Substitutions in a nanobody directed at a Bowmanella DUF3718 protein

The target was a DUF3718 domain-containing protein from Bowmanella: MLALKKLTCALVLCSPLYVSAKPLYVPTDDSIGTRLCVSAAMDIPIRFHRLQQHSGLTLSYIAKELRCNGESIGDFAYEAGNTYVAKRLNRHNPKATYTEIKDIAKQKDADKEKIIHVSGS

The starting binder, numbered sequentially and not by an antibody scheme, was this nanobody: EVQLVESGGGVVQPGGSLRLSCAASGFTFSDVYLYWYRQAAGIERELIASITYDGTTYYVDSVKGRFTISRDNSENTMYLQMNSLRAEDTGLYYCAAFDLFGPKASLYWGQGTLVTVSS

Co-folded model of the target and the binder:
């Protein structure tokens, strides 16, 4: 019980891992677009694929047309650090700006907020 | 029908503890993201803790180290263990669930349970 939860935290949280906490992505509404955006940011590829199939939308359409907080979903996933999902999406979006990983360090300072509210459209 | 029902609220002295429960039904509990929010009088509802489907947790700084979120997928129940309670923890506590795979509305709310910390 308590030991299992502590072991999980302790194995990861010794000293250096407090710095590596990822942002929490929180939906602002219940639309399929927002669900896809949150999933692209936080889910492993198989869960994202499952949601994409559930949505009835093609990967190509999502990659080209869906905006997550105003960004393409592939670039949004990339900024969230979900590189496998991001790469797959950006392969279908000729307008992707995926080559720009630069300056994620500035996001680390903003990451002290730790919560990103997500709207997909 | 989706239902989220909070319980375990009450009156407690500063430094005390409470354990909140959120019993859920109507969706695949193991697939959802779960949240605790609280709302103090005159303040908008704020996220305080979350737990993902894989057990990864998040806490806002004001509760970190004092509150522990957990989930029991076999009981379809989420918990919030609240220790070292302070007067500023007084408020209405809501559970919420985000179901990525729901057929319709994916964000669900409970009705809230009241926590009062007073001497």
């Amino acid at each position: 019980m308590l030991a299992l939860k502590k072991l999980t935290c302790a194995l990861v949280l010794c000293s250096p891992l407090y710095v590596s906490a990822k942002p929490l992505y929180v939906p602002t509404d219940d639309s399929i677009g927002t669900r896809l955006c949150v999933s692209a940011a936080m889910d492993i590829p198989i869960r994202f694929h499952r949601l994409q199939q559930h949505s009835g939308l093609t990967l190509s359409y999502i990659a080209k047309e869906l905006r997550c907080n105003g960004e393409s979903i592939g670039d949004f996933a990339y900024e969230a650090g979900n590189t496998y999902v991001a790469k797959r999406l950006n392969r279908h979006n000729p307008k992707a700006t995926y080559t720009e990983i630069k300056d994620i360090a500035k996001q680390k300072d903003a990451d002290k907020e730790k919560i990103i509210h997500v709207s997909g459209s | 029908e989706v239902q989220l029902v909070e319980s375990g609220g009450g009156v407690v002295q500063p430094g005390g503890s409470l354990r909140l429960s959120c019993a859920a039904s109507g969706f695949t509990f193991s697939d959802v993201y779960l949240y605790w929010y609280r709302q103090a009088a005159g303040i908008e509802r704020e996220l305080i803790a979350s737990i993902t489907y894989d057990g990864t947790t998040y806490y806002v700084d004001s509760v970190k180290g004092r509150f522990t979120i957990s989930r029991d997928n076999s009981e379809n129940t989420m918990y919030l263990q609240m220790n070292s309670l302070r007067a500023e923890d007084t408020g209405l506590y809501y559970c919420a669930a985000f179901d990525l795979f729901g057929p319709k509305a994916s964000l669900y709310w409970g009705q809230g349970t009241l926590v009062t910390v007073s001497s």

All structures and outcomes described here were computed predictions, and none was measured.

The first step changed binder phenylalanine 98 to tyrosine and alanine 105 to serine, both in CDR3, and computed binding went up sharply. The ring at 98 still lay against target Pro27 and Val38 but left Arg35, while Ser105 only grazed target Asp30 and Arg35. Binder Tyr53 gained a hydrogen bond to the backbone of target Ile44. The added hydroxyls may have suited their polar surroundings, although the contacts hardly explained so large a gain. This variant became the working design.

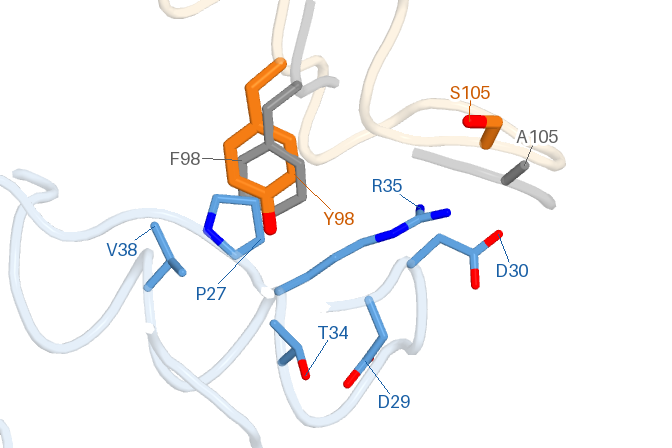
Phenylalanine 98 to tyrosine and alanine 105 to serine, with old side chains gray, new ones orange, and target residues including Pro27, Asp30 and Arg35 blue. Throughout, dashed lines are the polar contacts of just the one model drawn; a bond that most other predictions lack is treated as absent in the text.

Next, the binder's CDR3 received tyrosine 98 to tryptophan, phenylalanine 101 to leucine and glycine 102 to glutamate. The variant ranked far worse and was discarded. It could not be placed reliably on the target, leaving only the former contacts to interpret. Tyr98 had rested on target Pro27 and Val38, Phe101 on Arg47, Arg50 and Leu51, and the Gly102 backbone had hydrogen-bonded to Arg35. A larger ring or the loss of glycine's flexibility may have distorted the loop.

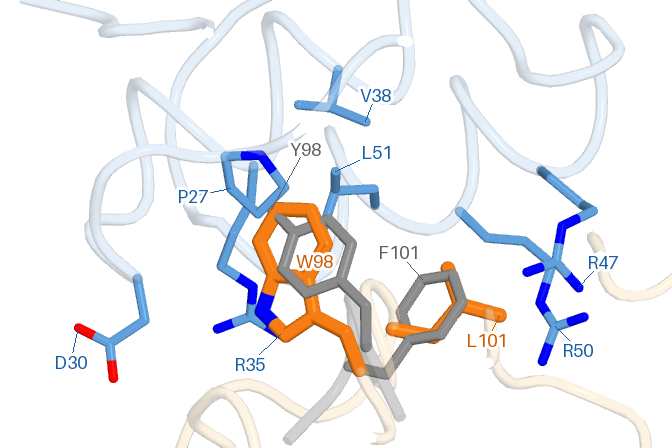
Phenylalanine 101 to leucine and tyrosine 98 to tryptophan, with target Pro27, Val38, Arg47 and Leu51.

Changing binder aspartate 31 to serine, tyrosine 33 to alanine and phenylalanine 101 to tyrosine was expected to reduce affinity greatly, so the working design stood. No dependable complex emerged. In CDR1, Asp31 had formed salt bridges with target Arg47 and Arg50, and Tyr33 had covered Met42 and hydrogen-bonded to Asp43. Losing that charge and that ring was plausibly costly, but the effect of the CDR3 tyrosine could not be separated.

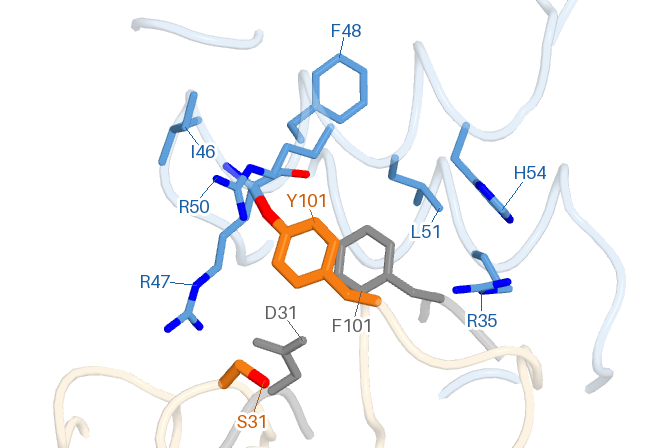
Phenylalanine 101 to tyrosine and aspartate 31 to serine, with target Arg47, Arg50 and Leu51.

A binder carrying tyrosine 35 to aspartate in CDR1, with serine 50 to phenylalanine and tyrosine 53 to tryptophan in CDR2, underperformed severely in silico and was dropped. Its placement was uncertain. Previously, Tyr35 and Ser50 had lain by target Leu24, while Tyr53 had hydrogen-bonded to Asp43 and the Ile44 backbone. A charge beside the leucine, or crowding by the larger rings, could have been responsible.

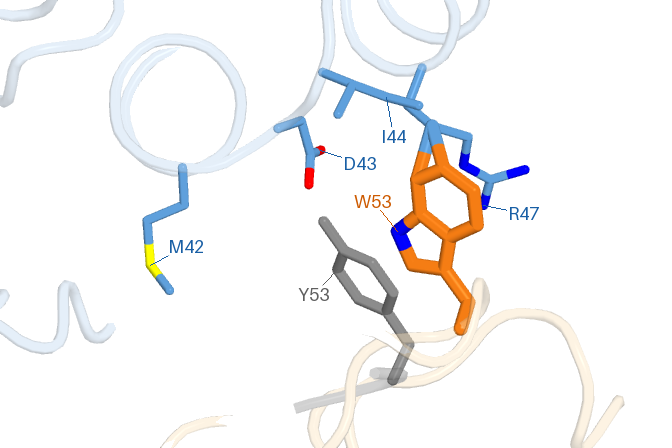
Tyrosine 53 to tryptophan, with target Met42, Asp43, Ile44 and Arg47.

The following step combined binder tyrosine 58 to tryptophan, tyrosine 98 to histidine and serine 106 to aspartate. Computed binding went down steeply, and none was kept. In CDR2, Tyr58 had leaned on target Leu24 and Ile115; in CDR3, Tyr98 had met Pro27 and Val38, and Ser106 had met Arg35. Histidine may have covered the nonpolar patch poorly, but without a credible complex the cause remained open.

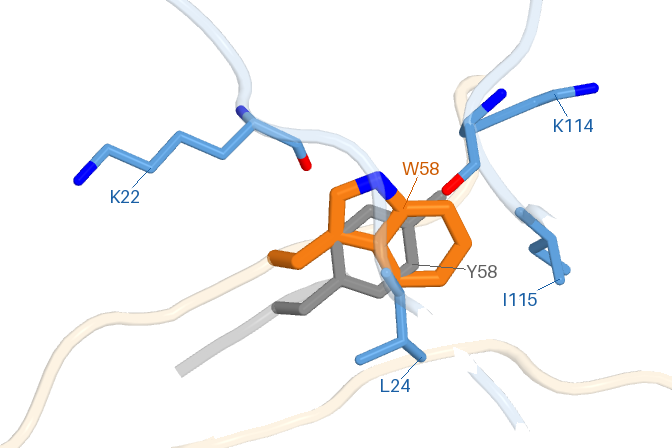
Tyrosine 58 to tryptophan, with target Lys22, Leu24, Lys114 and Ile115.

With tyrosine 58 to isoleucine and phenylalanine 101 to methionine, the binder ranked much worse and was set aside. Ile58 held target Leu24 but lost Ile115, and Met101 exchanged target Arg47 for His54. Binder Asp31 lost its salt bridge to target Arg50, and binder Leu100 shifted from target Leu51 to Ser39. Hydrophobic character alone was apparently insufficient to replace at least one of the two rings.

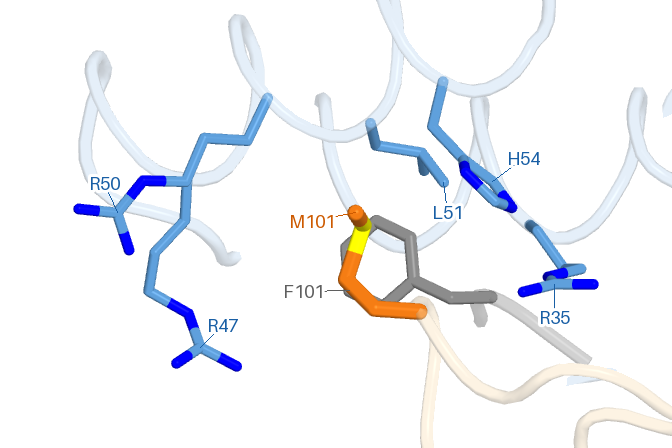
Phenylalanine 101 to methionine, with target Arg47, Arg50, Leu51 and His54.

Binder tyrosine 53 to glutamine, tyrosine 58 to arginine and phenylalanine 101 to tyrosine together outperformed the working design in silico, and all were carried forward. Gln53 stayed against target Arg47 without the tyrosine's hydrogen bonds, and Tyr101 settled on target Leu51 and His54. Arg58 lay along target Lys22, Leu24 and Met42 and hydrogen-bonded to the Pro23 backbone, which may have outweighed repulsion from the lysine. Binder Tyr33 also packed more widely, and Tyr35 bonded to the backbone of target Tyr25. No single substitution could be credited.

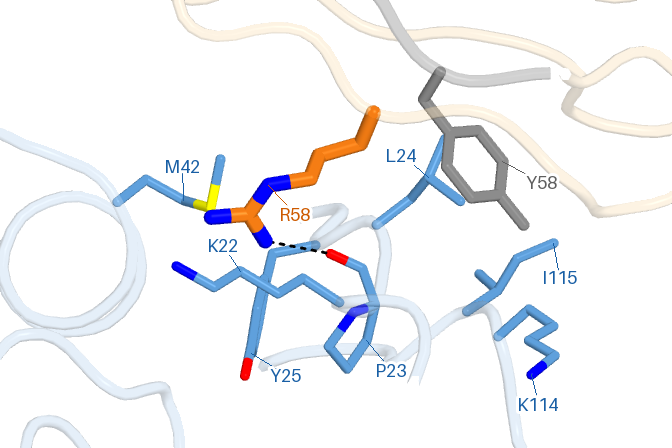
Tyrosine 58 to arginine, with target Lys22, Pro23, Leu24 and Met42.

Threonine 28 to serine was then combined with two reversions in the binder, arginine 58 to tyrosine and tyrosine 101 to phenylalanine. The set was expected to reduce affinity substantially and was not adopted. Position 28, in CDR1, made no lasting contact in either form. Phe101 regained target Arg47 and Arg50, but Tyr58 kept only Leu24, without the bond to Pro23. Broader packing at 101 seemingly did not offset the losses.

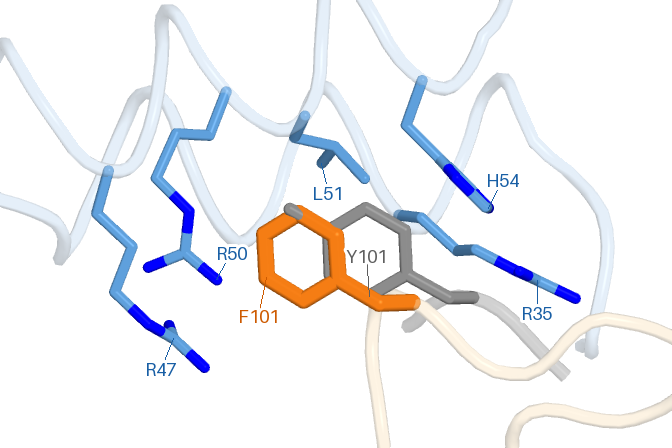
Tyrosine 101 to phenylalanine, with target Arg47, Arg50, Leu51 and His54.

Reverting binder glutamine 53 to tyrosine, arginine 58 to tyrosine and serine 105 to alanine sent computed binding far down, leaving the working design unchanged. Tyr53 recovered its bond to target Ile44, and Tyr58 its packing on Ile115. However, the hydrogen bonds from binder positions 58, 105 and 35 to target Pro23, Asp30 and Tyr25, respectively, disappeared. Removal of Arg58 was shared with the preceding step, which suggested, without proving, that the arginine mattered.

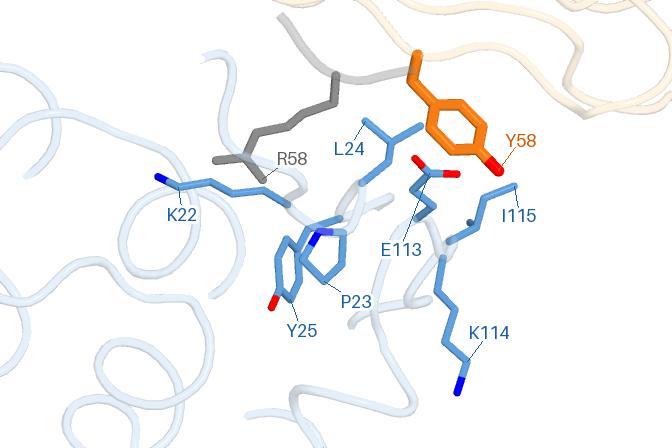
Arginine 58 to tyrosine, with target Lys22, Pro23, Leu24 and Ile115.

After aspartate 99 to histidine and leucine 100 to alanine in CDR3, the binder underperformed by a wide margin in silico and was rejected. Position 99 only brushed target Arg35 before and after. Leu100 had packed against target Leu51 and bonded through its backbone to Arg35, whereas alanine scarcely reached either. The shortened side chain was the more visible explanation, although removing a negative charge near an arginine may also have contributed.

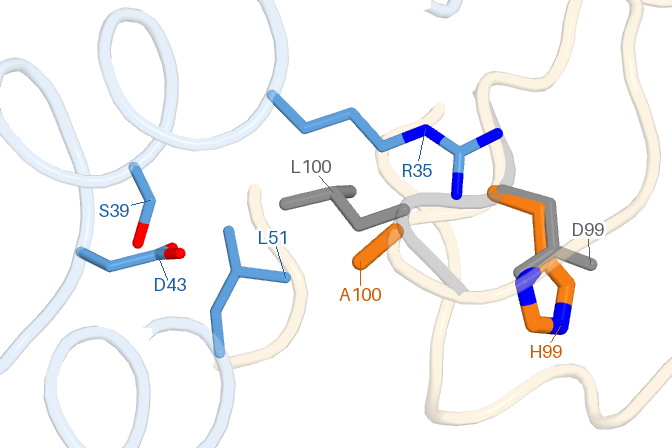
Leucine 100 to alanine and aspartate 99 to histidine, with target Arg35, Ser39 and Leu51.

Another step changed binder tyrosine 33 to alanine, threonine 52 to glutamine and tyrosine 59 to arginine. It ranked far worse and was abandoned. No trustworthy arrangement of the chains was obtained. Tyr33 had spanned target Val38, Met42 and Asp43, while in CDR2 Thr52 had touched Met42 and Tyr59 had skimmed Leu24. Both variants with Ala33 had thus lost a defined binding mode, consistent with an anchoring role for the tyrosine, though neither isolated it.

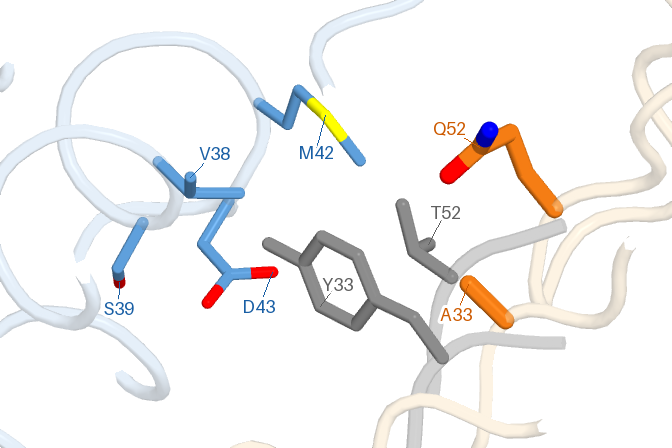
Tyrosine 33 to alanine and threonine 52 to glutamine, with target Val38, Met42 and Asp43.

Binder serine 50 to asparagine and glycine 102 to serine left computed binding essentially level, and the working design was retained. Asn50 packed more closely on target Leu24, while Ser102 lost the backbone hydrogen bond to target Arg35. The backbone of binder Tyr101 gained a bond to target His54, so gains and losses may have cancelled.

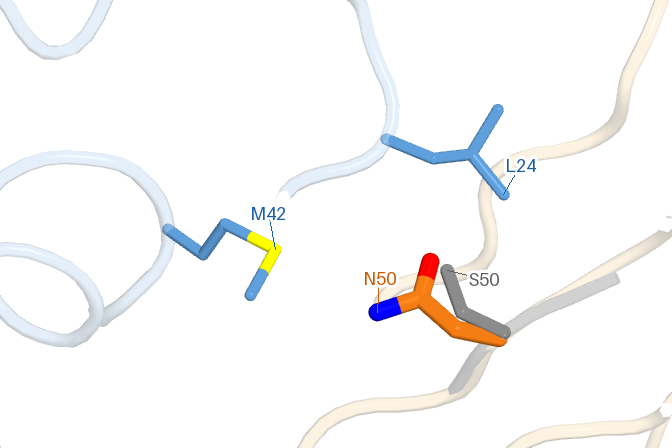
Serine 50 to asparagine, with target Leu24 and Met42.

The combination of binder valine 32 to serine, serine 50 to asparagine and threonine 56 to aspartate was expected to enhance affinity, and it became the working design. Ser32 made no stable contact, and Asn50 only light ones. In CDR2, where Thr56 had merely grazed target Met42, Asp56 formed a salt bridge with Lys22, perhaps also easing the repulsion between that lysine and binder Arg58. Binder Tyr98 left target Val38, meeting Asp30 and bonding to the Asp29 backbone. The salt bridge was a plausible cause, but was not tested alone.

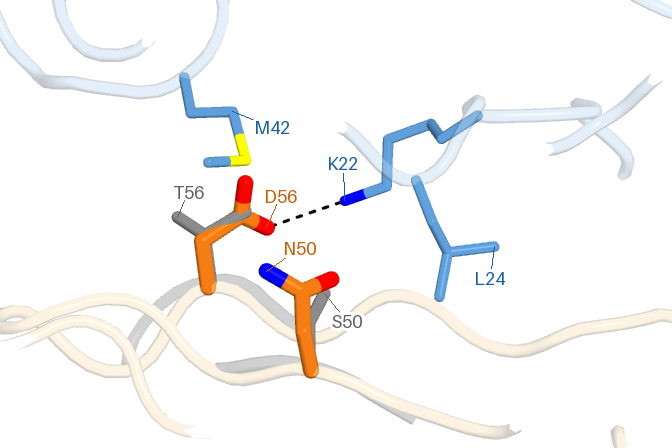
Threonine 56 to aspartate and serine 50 to asparagine, with target Lys22, Leu24 and Met42.

When the binder received phenylalanine 29 to leucine, aspartate 56 to threonine and arginine 58 to tyrosine, it underperformed heavily in silico and was not kept. Position 29, in CDR1, had no persistent contact either way. Thr56 lost the salt bridge to target Lys22, and Tyr58 touched Lys22 and Leu24 but neither Met42 nor the Pro23 backbone. New hydrogen bonds from binder Gln53 to target Asp43 and Arg47 apparently could not compensate.

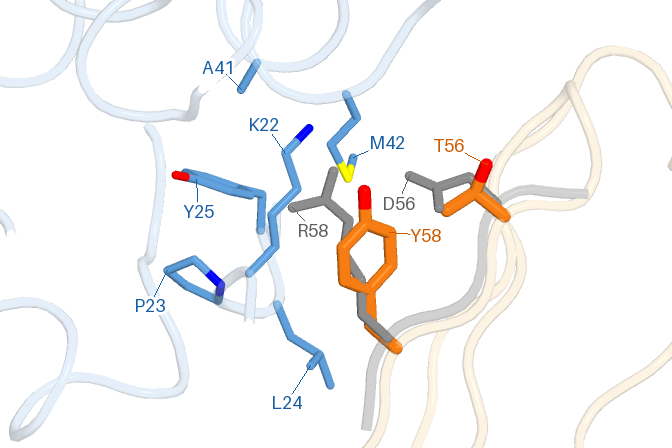
Arginine 58 to tyrosine and aspartate 56 to threonine, with target Lys22, Pro23, Leu24 and Met42.

Threonine 57 to glutamate, tyrosine 101 to serine and lysine 104 to leucine gave a binder that ranked worse, so the working design stayed. Positions 57 in CDR2 and 104 in CDR3 were peripheral in both forms. Tyr101 had rested on target Leu51 and His54 and hydrogen-bonded to the Leu51 backbone, whereas serine only brushed Arg35. Loss of the ring's reach was the likeliest explanation.

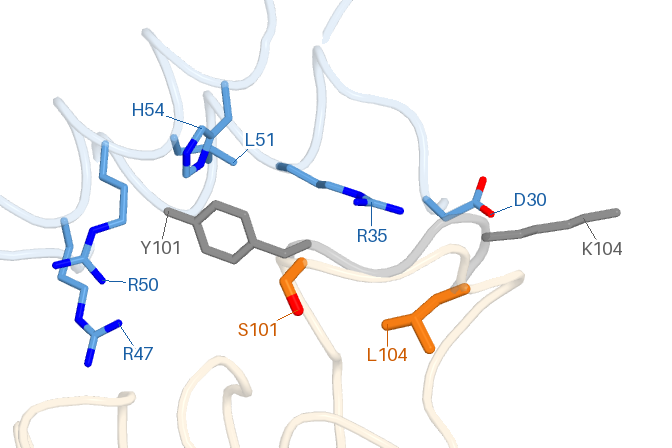
Tyrosine 101 to serine and lysine 104 to leucine, with target Asp30, Arg35, Leu51 and His54.

Changing binder threonine 52 to isoleucine, tyrosine 98 to glycine and serine 105 to aspartate drove computed binding down sharply, and the variant was discarded. The complex could not be modelled with confidence. Thr52 had touched target Met42, Tyr98 had fitted among Pro27, Asp29, Asp30 and Arg35, and the Ser105 backbone had bonded to Asp30. Glycine probably left that site empty, and the new aspartate may have been repelled by the target's acidic pair.

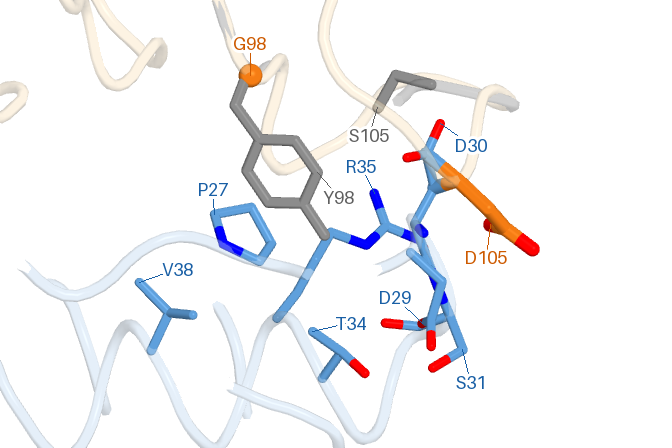
Tyrosine 98 to glycine and serine 105 to aspartate, with target Pro27, Asp29, Asp30 and Arg35.

The best design overall had acquired Ser32, Asn50, Gln53, Asp56, Arg58, Tyr98, Tyr101 and Ser105. It ranked far better than the starting nanobody, and its interface was predicted with confidence. Its sequence was: EVQLVESGGGVVQPGGSLRLSCAASGFTFSDSYLYWYRQAAGIERELIANITQDGDTRYVDSVKGRFTISRDNSENTMYLQMNSLRAEDTGLYYCAAYDLYGPKSSLYWGQGTLVTVSS

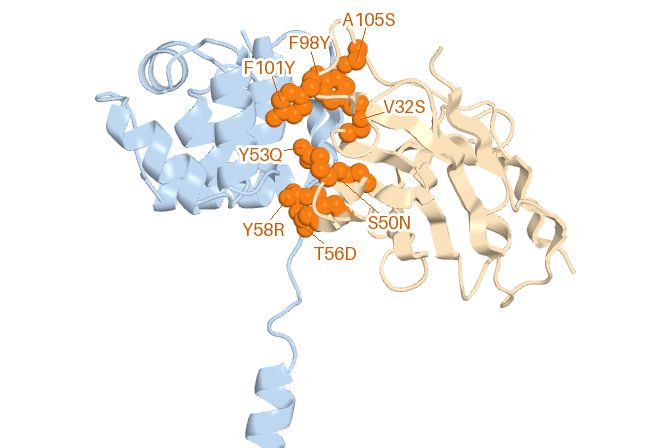
The whole final complex, with the target pale blue, the binder pale orange and side chains differing from the start as orange spheres.

Because substitutions always came in groups, the preferences at individual positions remained inferences. In CDR3, the predictions favored tyrosines able both to pack and to bond to the target backbone, one at 98 beside target Pro27, Asp29 and Asp30, and one at 101 on target Leu51 and His54. They also favored a leucine at 100 against target Leu51, in a loop whose backbone reached target Arg35 from positions 100 and 102 and Asp30 from 105.

In CDR1 and CDR2, the predictions favored binder Tyr33 over target Val38, Met42 and Asp43, Tyr35 at the target's Tyr25 backbone, and a compact Thr52 on Met42. Acidic side chains suited the target's basic residues, with binder Asp31 and Asp54 facing Arg47 and Asp56 facing Lys22. At 58 they preferred an arginine long enough to lie along target Leu24 and bond to the Pro23 backbone, while the binder's nonpolar framework residues Leu47 and Val60 covered target Ile115. They disfavored combinations that cut binder positions 33, 98, 100 or 101 down to small side chains, put tryptophan at 53, 58 or 98, returned Arg58 to tyrosine, or added negative charge at 35, 102, 105 or 106.